User: The target is a DUF4325 domain-containing protein from Bacteroidota.

Target sequence: MIHLKVKDVIGTNLAVSTENGEKVYKEIEKNLNQGETVILDFYDISLIITAFLNAAIGSLFRDQKYTTKFLNENVLLKNIDSSDTQLFIEVINRAKEYFANKDFIDKNNQDSIYGKD

Starting nanobody, numbered sequentially: QVQLQESGGGLVQAGGSLKLSCTASGLAFRLYAMGWFRQIARKKREFVASIIIEDGTTNYLDSVKGRFIISRDDAKNTLYLQMNSLKPEDTAVYYCAAQDSDIIPINFDYMNYWGQGTQVTVSS

Modelled complex:
């Protein structure tokens, strides 16, 4: 089991960029590929926005390299401020809904693949 | 282990109200969070509302904000969901859920403990 502090991975307490989200995604993926369970720790993160979360954790669902069950068993979240709960729910549910209904969504919402995830 | 029992479901006309109850029993001495989820026929279970036990912070699905009120009676170890201004699209099986840890699986609609569910049917 590997404990990843987001602040340490991105070097700032501001989780506000796609670039920093991608750094977190790569660290999660690296450790999962090594057979590790990951705790992603948001201690001392003062701001989180959608662009960061889409890149960091939404991408784990969108890439379809892992099942939802596998991710739920092997990626754990810690120190989520209660004020950020809705943001996490929205990002994760949208990522899961897109890939659970890919054929249907492809007919009705092509722009979401090329949009501002 | 924690056991959750829902009650208060039933049939109601659109625009009406229902109050769901969920009583927690068992060996869990300190819960971190409790919440309500619902499963509309042939769809995935979706988050409805949650409450953090220690500080009372609440969160709601956007489509129920202002209509649903989550609350808790700590003395009775009972969770409530007051559902007002009900719409036919609120028809679902409503599940009480609880989490005993601040370490949460990445899928935020995952809780450690689940009730059996109570049917809510809103007729037009």

Every statement about binding here rests on computed assessments of predicted structures, not on measurements.

What does P105A+F108Y do?

Expert: This mutant is predicted to bind more weakly. In the starting CDR3, Pro105 rests against target Asn72 and Leu76, while Phe108 sits among target Leu77, Ile80, Thr85, Phe88, Ile89 and Ile92. The mutant cannot be placed reliably. A looser loop or a hydroxyl in that greasy patch could be responsible.

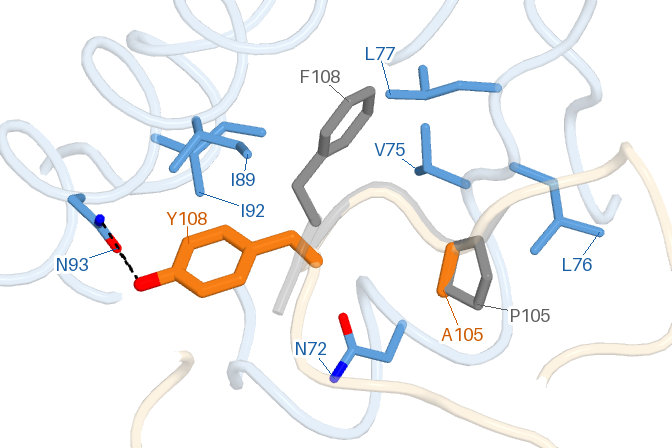
P105A+F108Y near target Asn72, Leu76 and Ile89, with old side chains gray, new ones orange and target residues blue. Only one of the repeated predictions is pictured each time, with dashes for its possible hydrogen bonds; the text counts only contacts that most of the models share.

User: And I106Y?

Expert: Predicted binding is reduced. Binder Ile106 nestles against target Ile57, Phe61, Leu71, Val75 and Leu77, and hydrogen bonds backbone to backbone with Val75. No dependable pose emerges with tyrosine, which is probably too long and polar for this hydrophobic site.

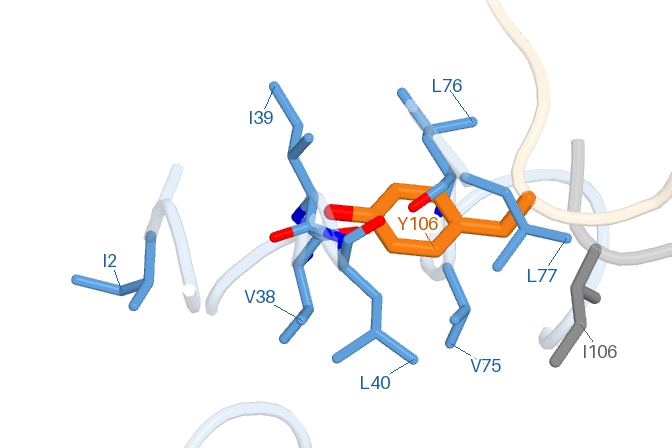
I106Y laid onto the earlier pose, near target Val75, Leu76 and Leu77.

User: How about Y32H+Y110W?

Expert: Predicted binding is essentially unchanged, so the starting design remains the incumbent. Tyr32 in CDR1 only grazes target Ile80, as Tyr110 in CDR3 does target Asn72. Neither replacement makes a lasting contact, and binder Phe108 loses touch with target Thr85, apparently at little cost.

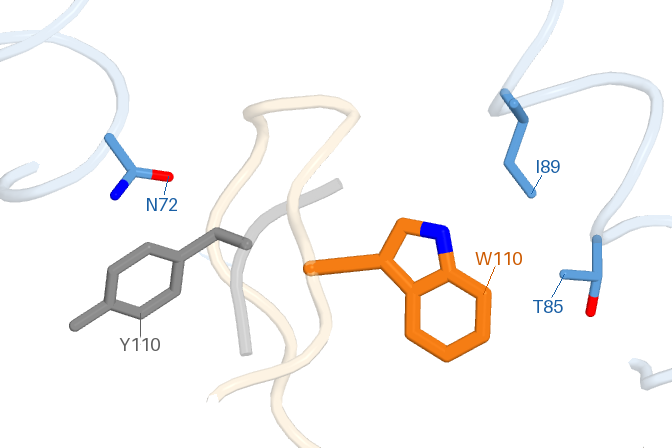
Y110W with target Asn72, Thr85 and Ile89.

User: What happens with I103F+F108Y?

Expert: The predicted effect is negative. Binder Ile103 lies on Leu76 and Lys78 of a target strand, and the mutant has no trustworthy pose. Sharing F108Y with the first mutant makes that change a suspect, but the bulkier ring at 103 may also matter.

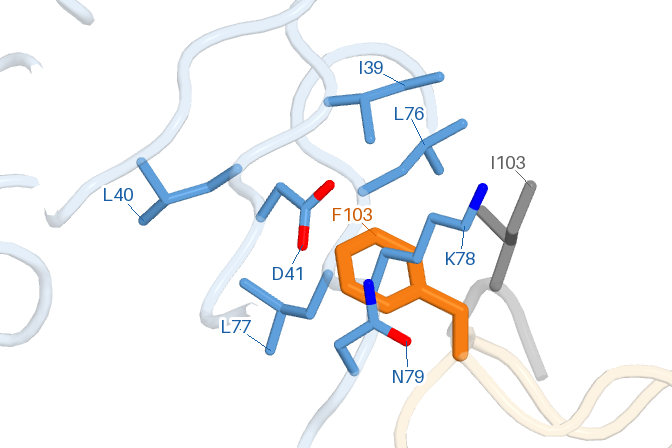
I103F laid onto the earlier pose, near target Ile39, Leu76 and Lys78.

User: And N59T+I103L?

Expert: The predicted effect is neutral, and neither change is kept. The pose shifts, with binder Leu103 retaining target Leu76 and Lys78 and adding Ile39. In CDR2, Asn59 brushes target Ser82, Thr85 and Gln86, and Thr59 only Ser82. The extra hydrophobic contact brings the pair no evident gain.

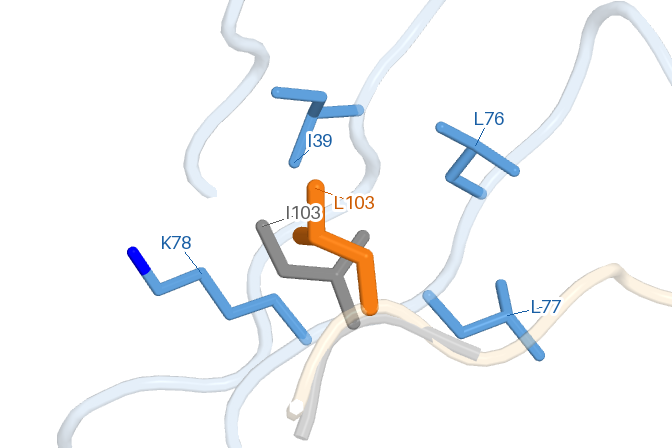
I103L beside target Ile39, Leu76 and Lys78.

User: What about I103Q+I104L?

Expert: This one is predicted to bind more tightly and becomes the incumbent. Binder Gln103 keeps target Leu76 but releases Lys78. Leu104 preserves the backbone hydrogen bond from Ile104 to target Leu77 and adds side-chain packing on Leu77 and Ile80, perhaps because leucine branches farther from the backbone.

The binder also repositions: Tyr32 gains a hydrogen bond to target Thr85, Ala33 and Phe47 meet the target's tail, and Asn107 loses its hydrogen bond to target Lys96. This comparison cannot divide the credit between the changes.

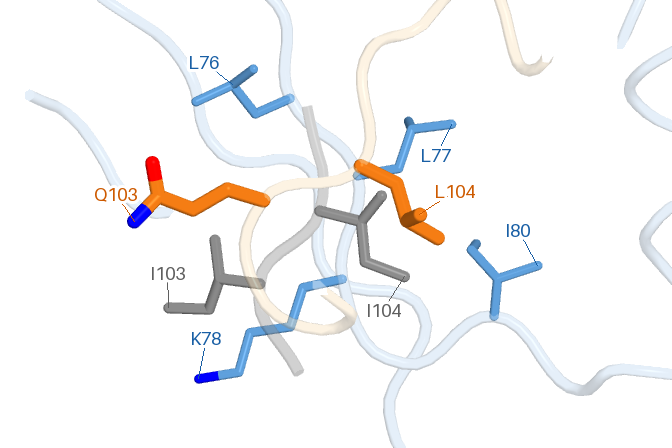
I103Q+I104L along target Leu76, Leu77, Lys78 and Ile80.

User: How does Y32F+A33G+Y110H fare?

Expert: Predicted binding is sharply reduced, with no convincing pose. Phe32 lacks the hydroxyl that bonds to target Thr85, Gly33 lacks the methyl that touches target Tyr114, and His110 offers a smaller ring where Tyr110 leans on target Asn72. Any of these could contribute.

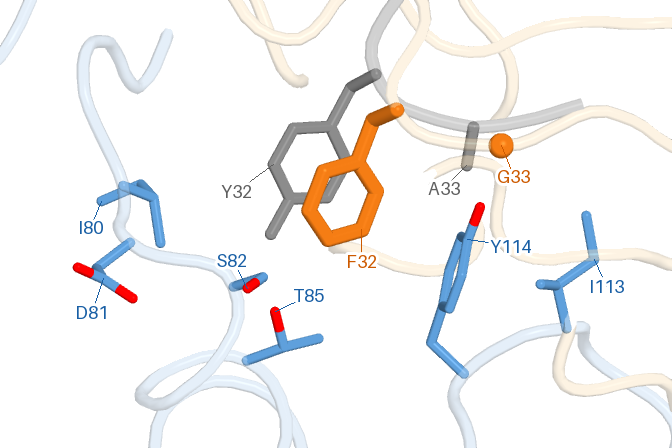
Y32F+A33G near target Ile80, Thr85 and Tyr114.

User: And A33M+Q99L+N107D?

Expert: Predicted binding is improved, and all three changes enter the incumbent. Binder Asp107 keeps the backbone hydrogen bond from Asn107 to target Asn72, packs against Asn72, Ile92 and Lys96, and forms a salt bridge with that lysine. Binder Ala33 and Gln99 both contact target Tyr114, whereas Met33 merely skims Thr85 and Leu99 has no stable partner.

In the shifted pose, binder Ile52 moves onto target Thr85 and Tyr110 hydrogen bonds to target Glu73. The charge pairing is a plausible cause of the gain, though it is not isolated.

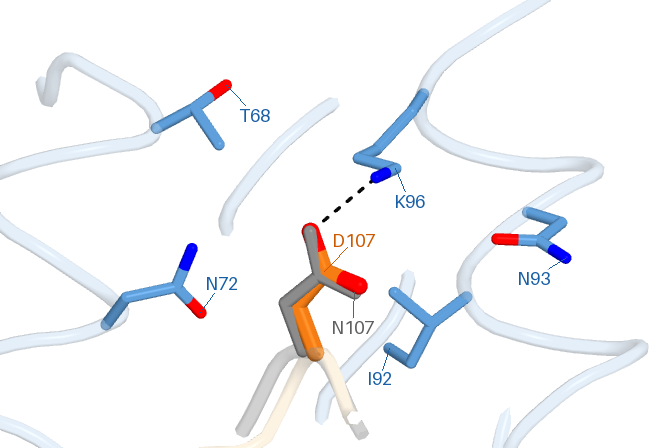
N107D among target Asn72, Ile92 and Lys96.

User: What does T57V+D107A do?

Expert: The mutant is predicted to bind much more weakly. Binder Ala107 keeps the backbone bond to target Asn72 and touches Phe61, but cannot pair with Lys96. In CDR2, Val57 settles on target Ser82, where Thr57 has no persistent contact. The binder shifts, its Tyr32 and Ile52 leave target Thr85, and its framework Asp62 approaches the similarly charged target Glu90. Either change could drive this.

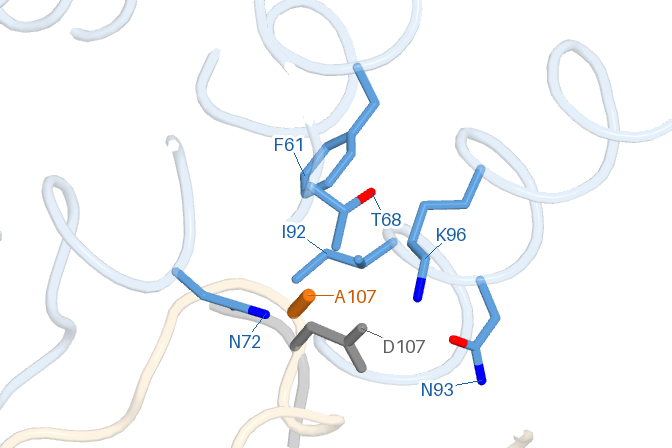
D107A with target Phe61, Asn72 and Lys96.

User: What about Q103I alone?

Expert: The predicted effect is negative. Binder Gln103 now only brushes target Leu76, while isoleucine packs on Leu76 and Lys78. However, the pose moves, costing the bond from binder Tyr32 to target Thr85 and the packing of binder Leu104 on target Leu77. Glutamine seems to allow a better overall fit despite touching less.

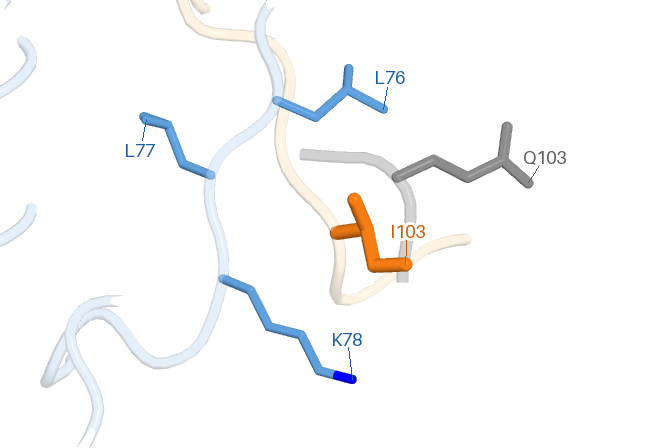
Q103I beside target Leu76, Leu77 and Lys78.

User: And D107A+F108Y?

Expert: Predicted binding is greatly reduced. Binder Ala107 retains only the backbone bond to target Asn72, losing the salt bridge. Where Phe108 covers target Leu77, Thr85 and Ile89, Tyr108 holds just Ile89, and the pose shifts. Losing charge pairing and hydrophobic packing together probably explains the drop.

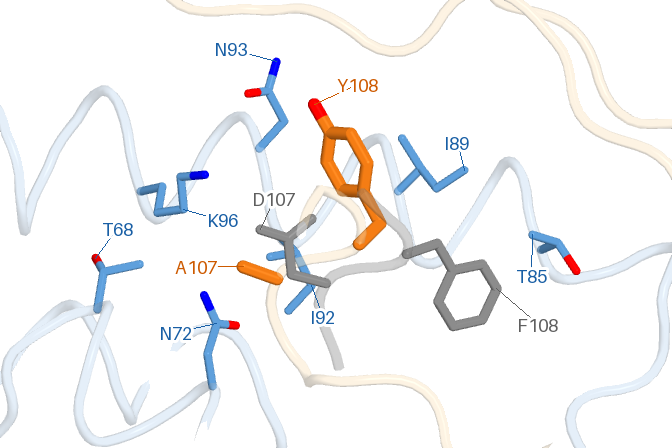
D107A+F108Y facing target Asn72, Thr85, Ile89 and Lys96.

User: How about Q103I+Y110D?

Expert: The predicted effect is strongly negative. Binder Ile103 again lies on target Leu76 and Lys78. Tyr110 packs on target Asn72 and Glu73 and hydrogen bonds to the latter, but Asp110 scarcely reaches Asn72. The drop exceeds that of Q103I alone, suggesting that a short acid is a poor substitute for the ring near a glutamate.

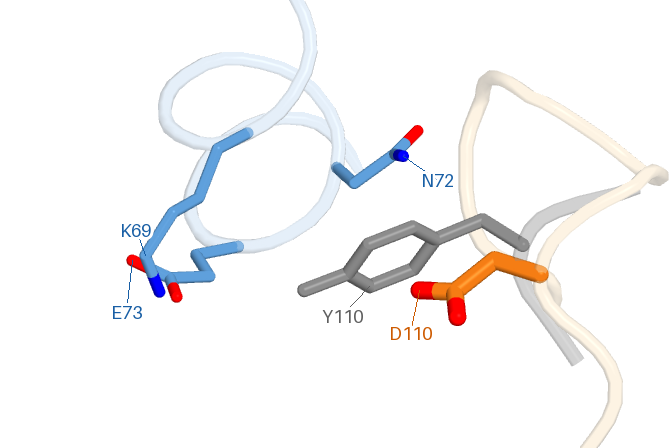
Y110D near target Lys69, Asn72 and Glu73.

User: And I52H+E54T?

Expert: This CDR2 mutant is predicted to bind more weakly. Binder His52 trades the packing of Ile52 on target Thr85 for a hydrogen bond to it and contact with Ser82. Thr54 loses the faint contact of Glu54 with target Ser82. As the pose shifts, binder Tyr32 loses its own bond to Thr85, so histidine may simply displace an existing partner.

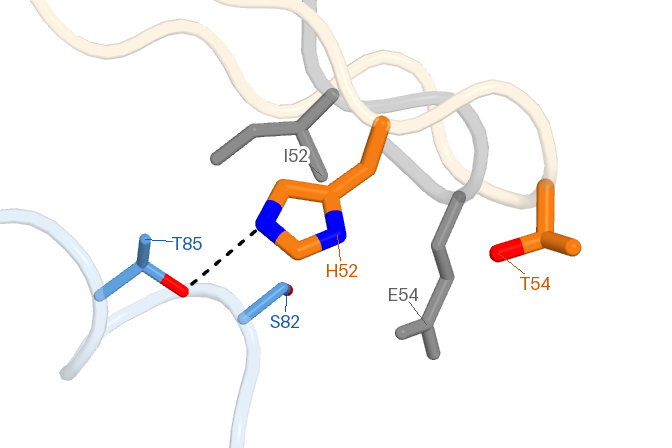
I52H+E54T by target Ser82 and Thr85.

User: What happens with T57V+Q103I+F108Y?

Expert: Predicted binding is markedly reduced. Binder Val57 meets target Ser82 and Ile103 meets Leu76 and Lys78, while Tyr108 keeps Thr85 and Ile89 but loses Leu77. The shifted binder again gives up its Tyr32 and Ile52 contacts with target Thr85. Q103I is unfavorable alone, so the tyrosine's share is unclear.

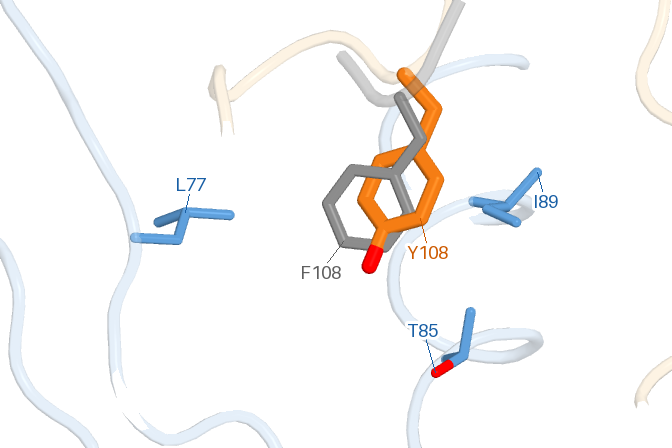
F108Y with target Leu77, Thr85 and Ile89.

User: And P105Y+Y110L?

Expert: It is predicted to bind far more weakly, and its position on the target is uncertain. Binder Pro105 and Tyr110 both rest on target Asn72. Tyr105 swaps a compact, rigid residue for a bulky one, and Leu110 cannot supply the side-chain hydrogen bond to target Glu73. Either could unsettle the loop.

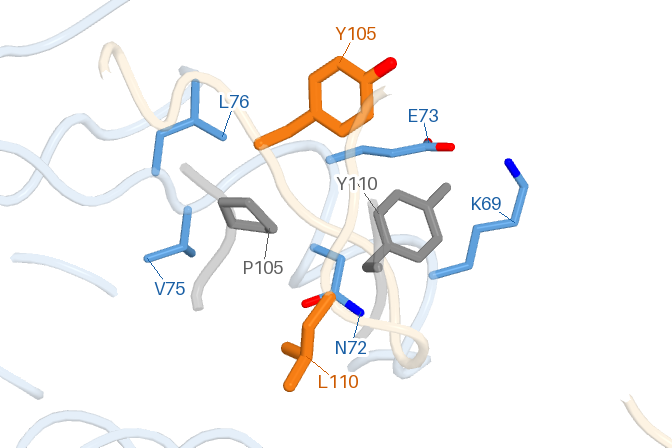
P105Y+Y110L laid onto the earlier pose, near target Asn72, Glu73 and Leu76.

User: What does T57V do by itself?

Expert: Its predicted effect is strongly negative. Replacing the binder's hydroxyl with a methyl adds packing on target Ser82, but the pose shifts: binder Tyr32 and Ile52 leave target Thr85, and binder Asp62 nears target Glu90. The contacts do not explain why so small a change moves so much. It could alone account for the drops in the earlier mutants carrying it.

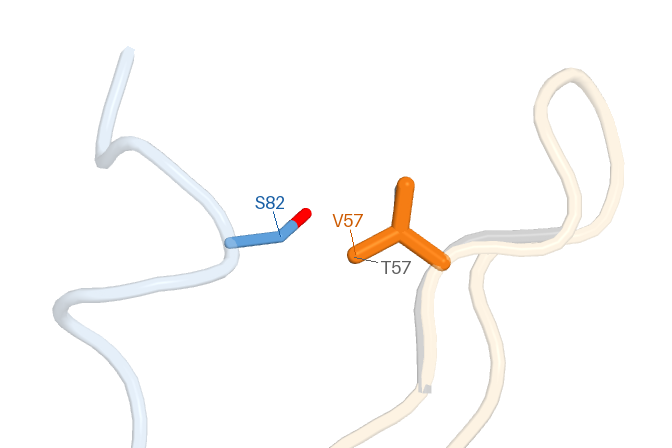
T57V beside target Ser82, with the old binder laid onto the new pose.

User: And T57V+L104I+D107A?

Expert: Predicted binding is reduced. Binder Val57 touches target Ser82, Ile104 keeps its backbone bond to target Leu77 without the side-chain packing, and Ala107 exchanges the Lys96 salt bridge for contact with target Phe61. Binder Tyr110 also loses target Glu73. The drop is milder than with T57V+D107A, so these effects seem to depend on the pose rather than simply adding up.

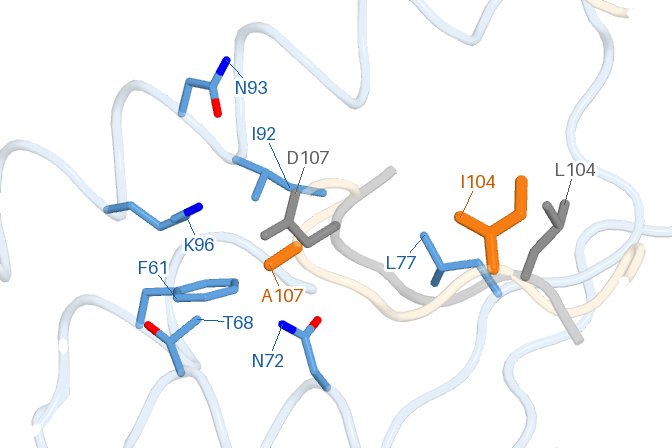
L104I+D107A with target Phe61, Asn72, Leu77 and Lys96.

User: What about D107E?

Expert: The mutant is predicted to bind more tightly and becomes the incumbent. Binder Glu107 keeps the salt bridge to target Lys96 and the backbone bond to Asn72. It gives up target Ile92, but gains packing on Thr68 and another hydrogen bond to Asn72. The extra methylene probably lets it serve both polar partners. Elsewhere, binder Tyr32 gains target Ile80, though binder Glu54 nears the like-charged target Asp81.

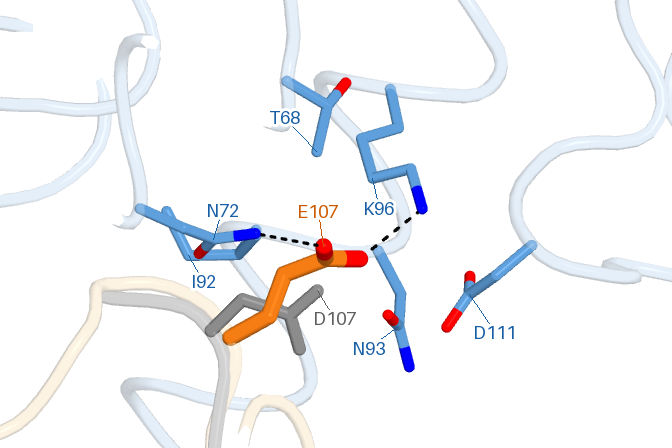
D107E among target Thr68, Asn72 and Lys96.

User: Which design is best overall, and what does this target want?

Expert: The best carries A33M+Q99L+I103Q+I104L+N107E. It has a confidently modelled interface and is predicted to bind far more tightly than the start.

Its sequence is: QVQLQESGGGLVQAGGSLKLSCTASGLAFRLYMMGWFRQIARKKREFVASIIIEDGTTNYLDSVKGRFIISRDDAKNTLYLQMNSLKPEDTAVYYCAALDSDQLPIEFDYMNYWGQGTQVTVSS

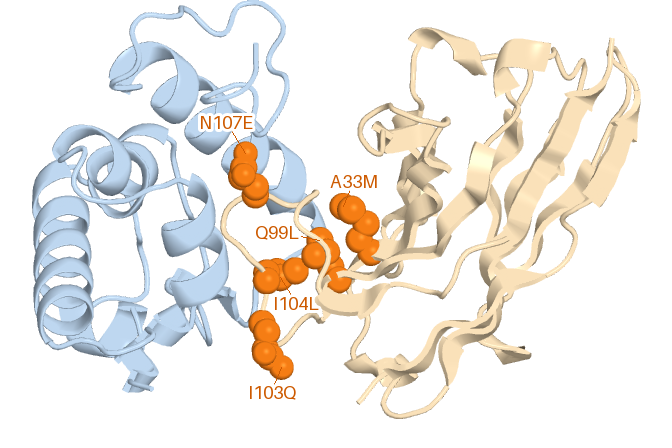
The final complex, with the target pale blue, the binder pale orange and side chains that differ from the start as orange spheres.

The predictions favor a CDR3 that follows the target strand and fills the hydrophobic surface beside it. Binder Leu104 bonds to the backbone of target Leu77 and packs on Leu77 and Ile80. Binder Ile106 fits against target Phe61, Leu71, Val75 and Ile92, and Phe108 against target Leu77, Phe88 and Ile89. Tyrosine is disfavored at 106, and suspect at 108, although never tried there alone.

Around that core, they favor an acid at binder 107 for target Lys96, with glutamate ahead of aspartate, and glutamine over isoleucine at 103. Binder Pro105 and Tyr110 against target Asn72, and Tyr32 and Ile52 against target Thr85, look worth keeping, though their replacements all come with other changes.

The predictions argue against valine at binder 57, a short acid at 110, and adding local contacts at the expense of the overall pose.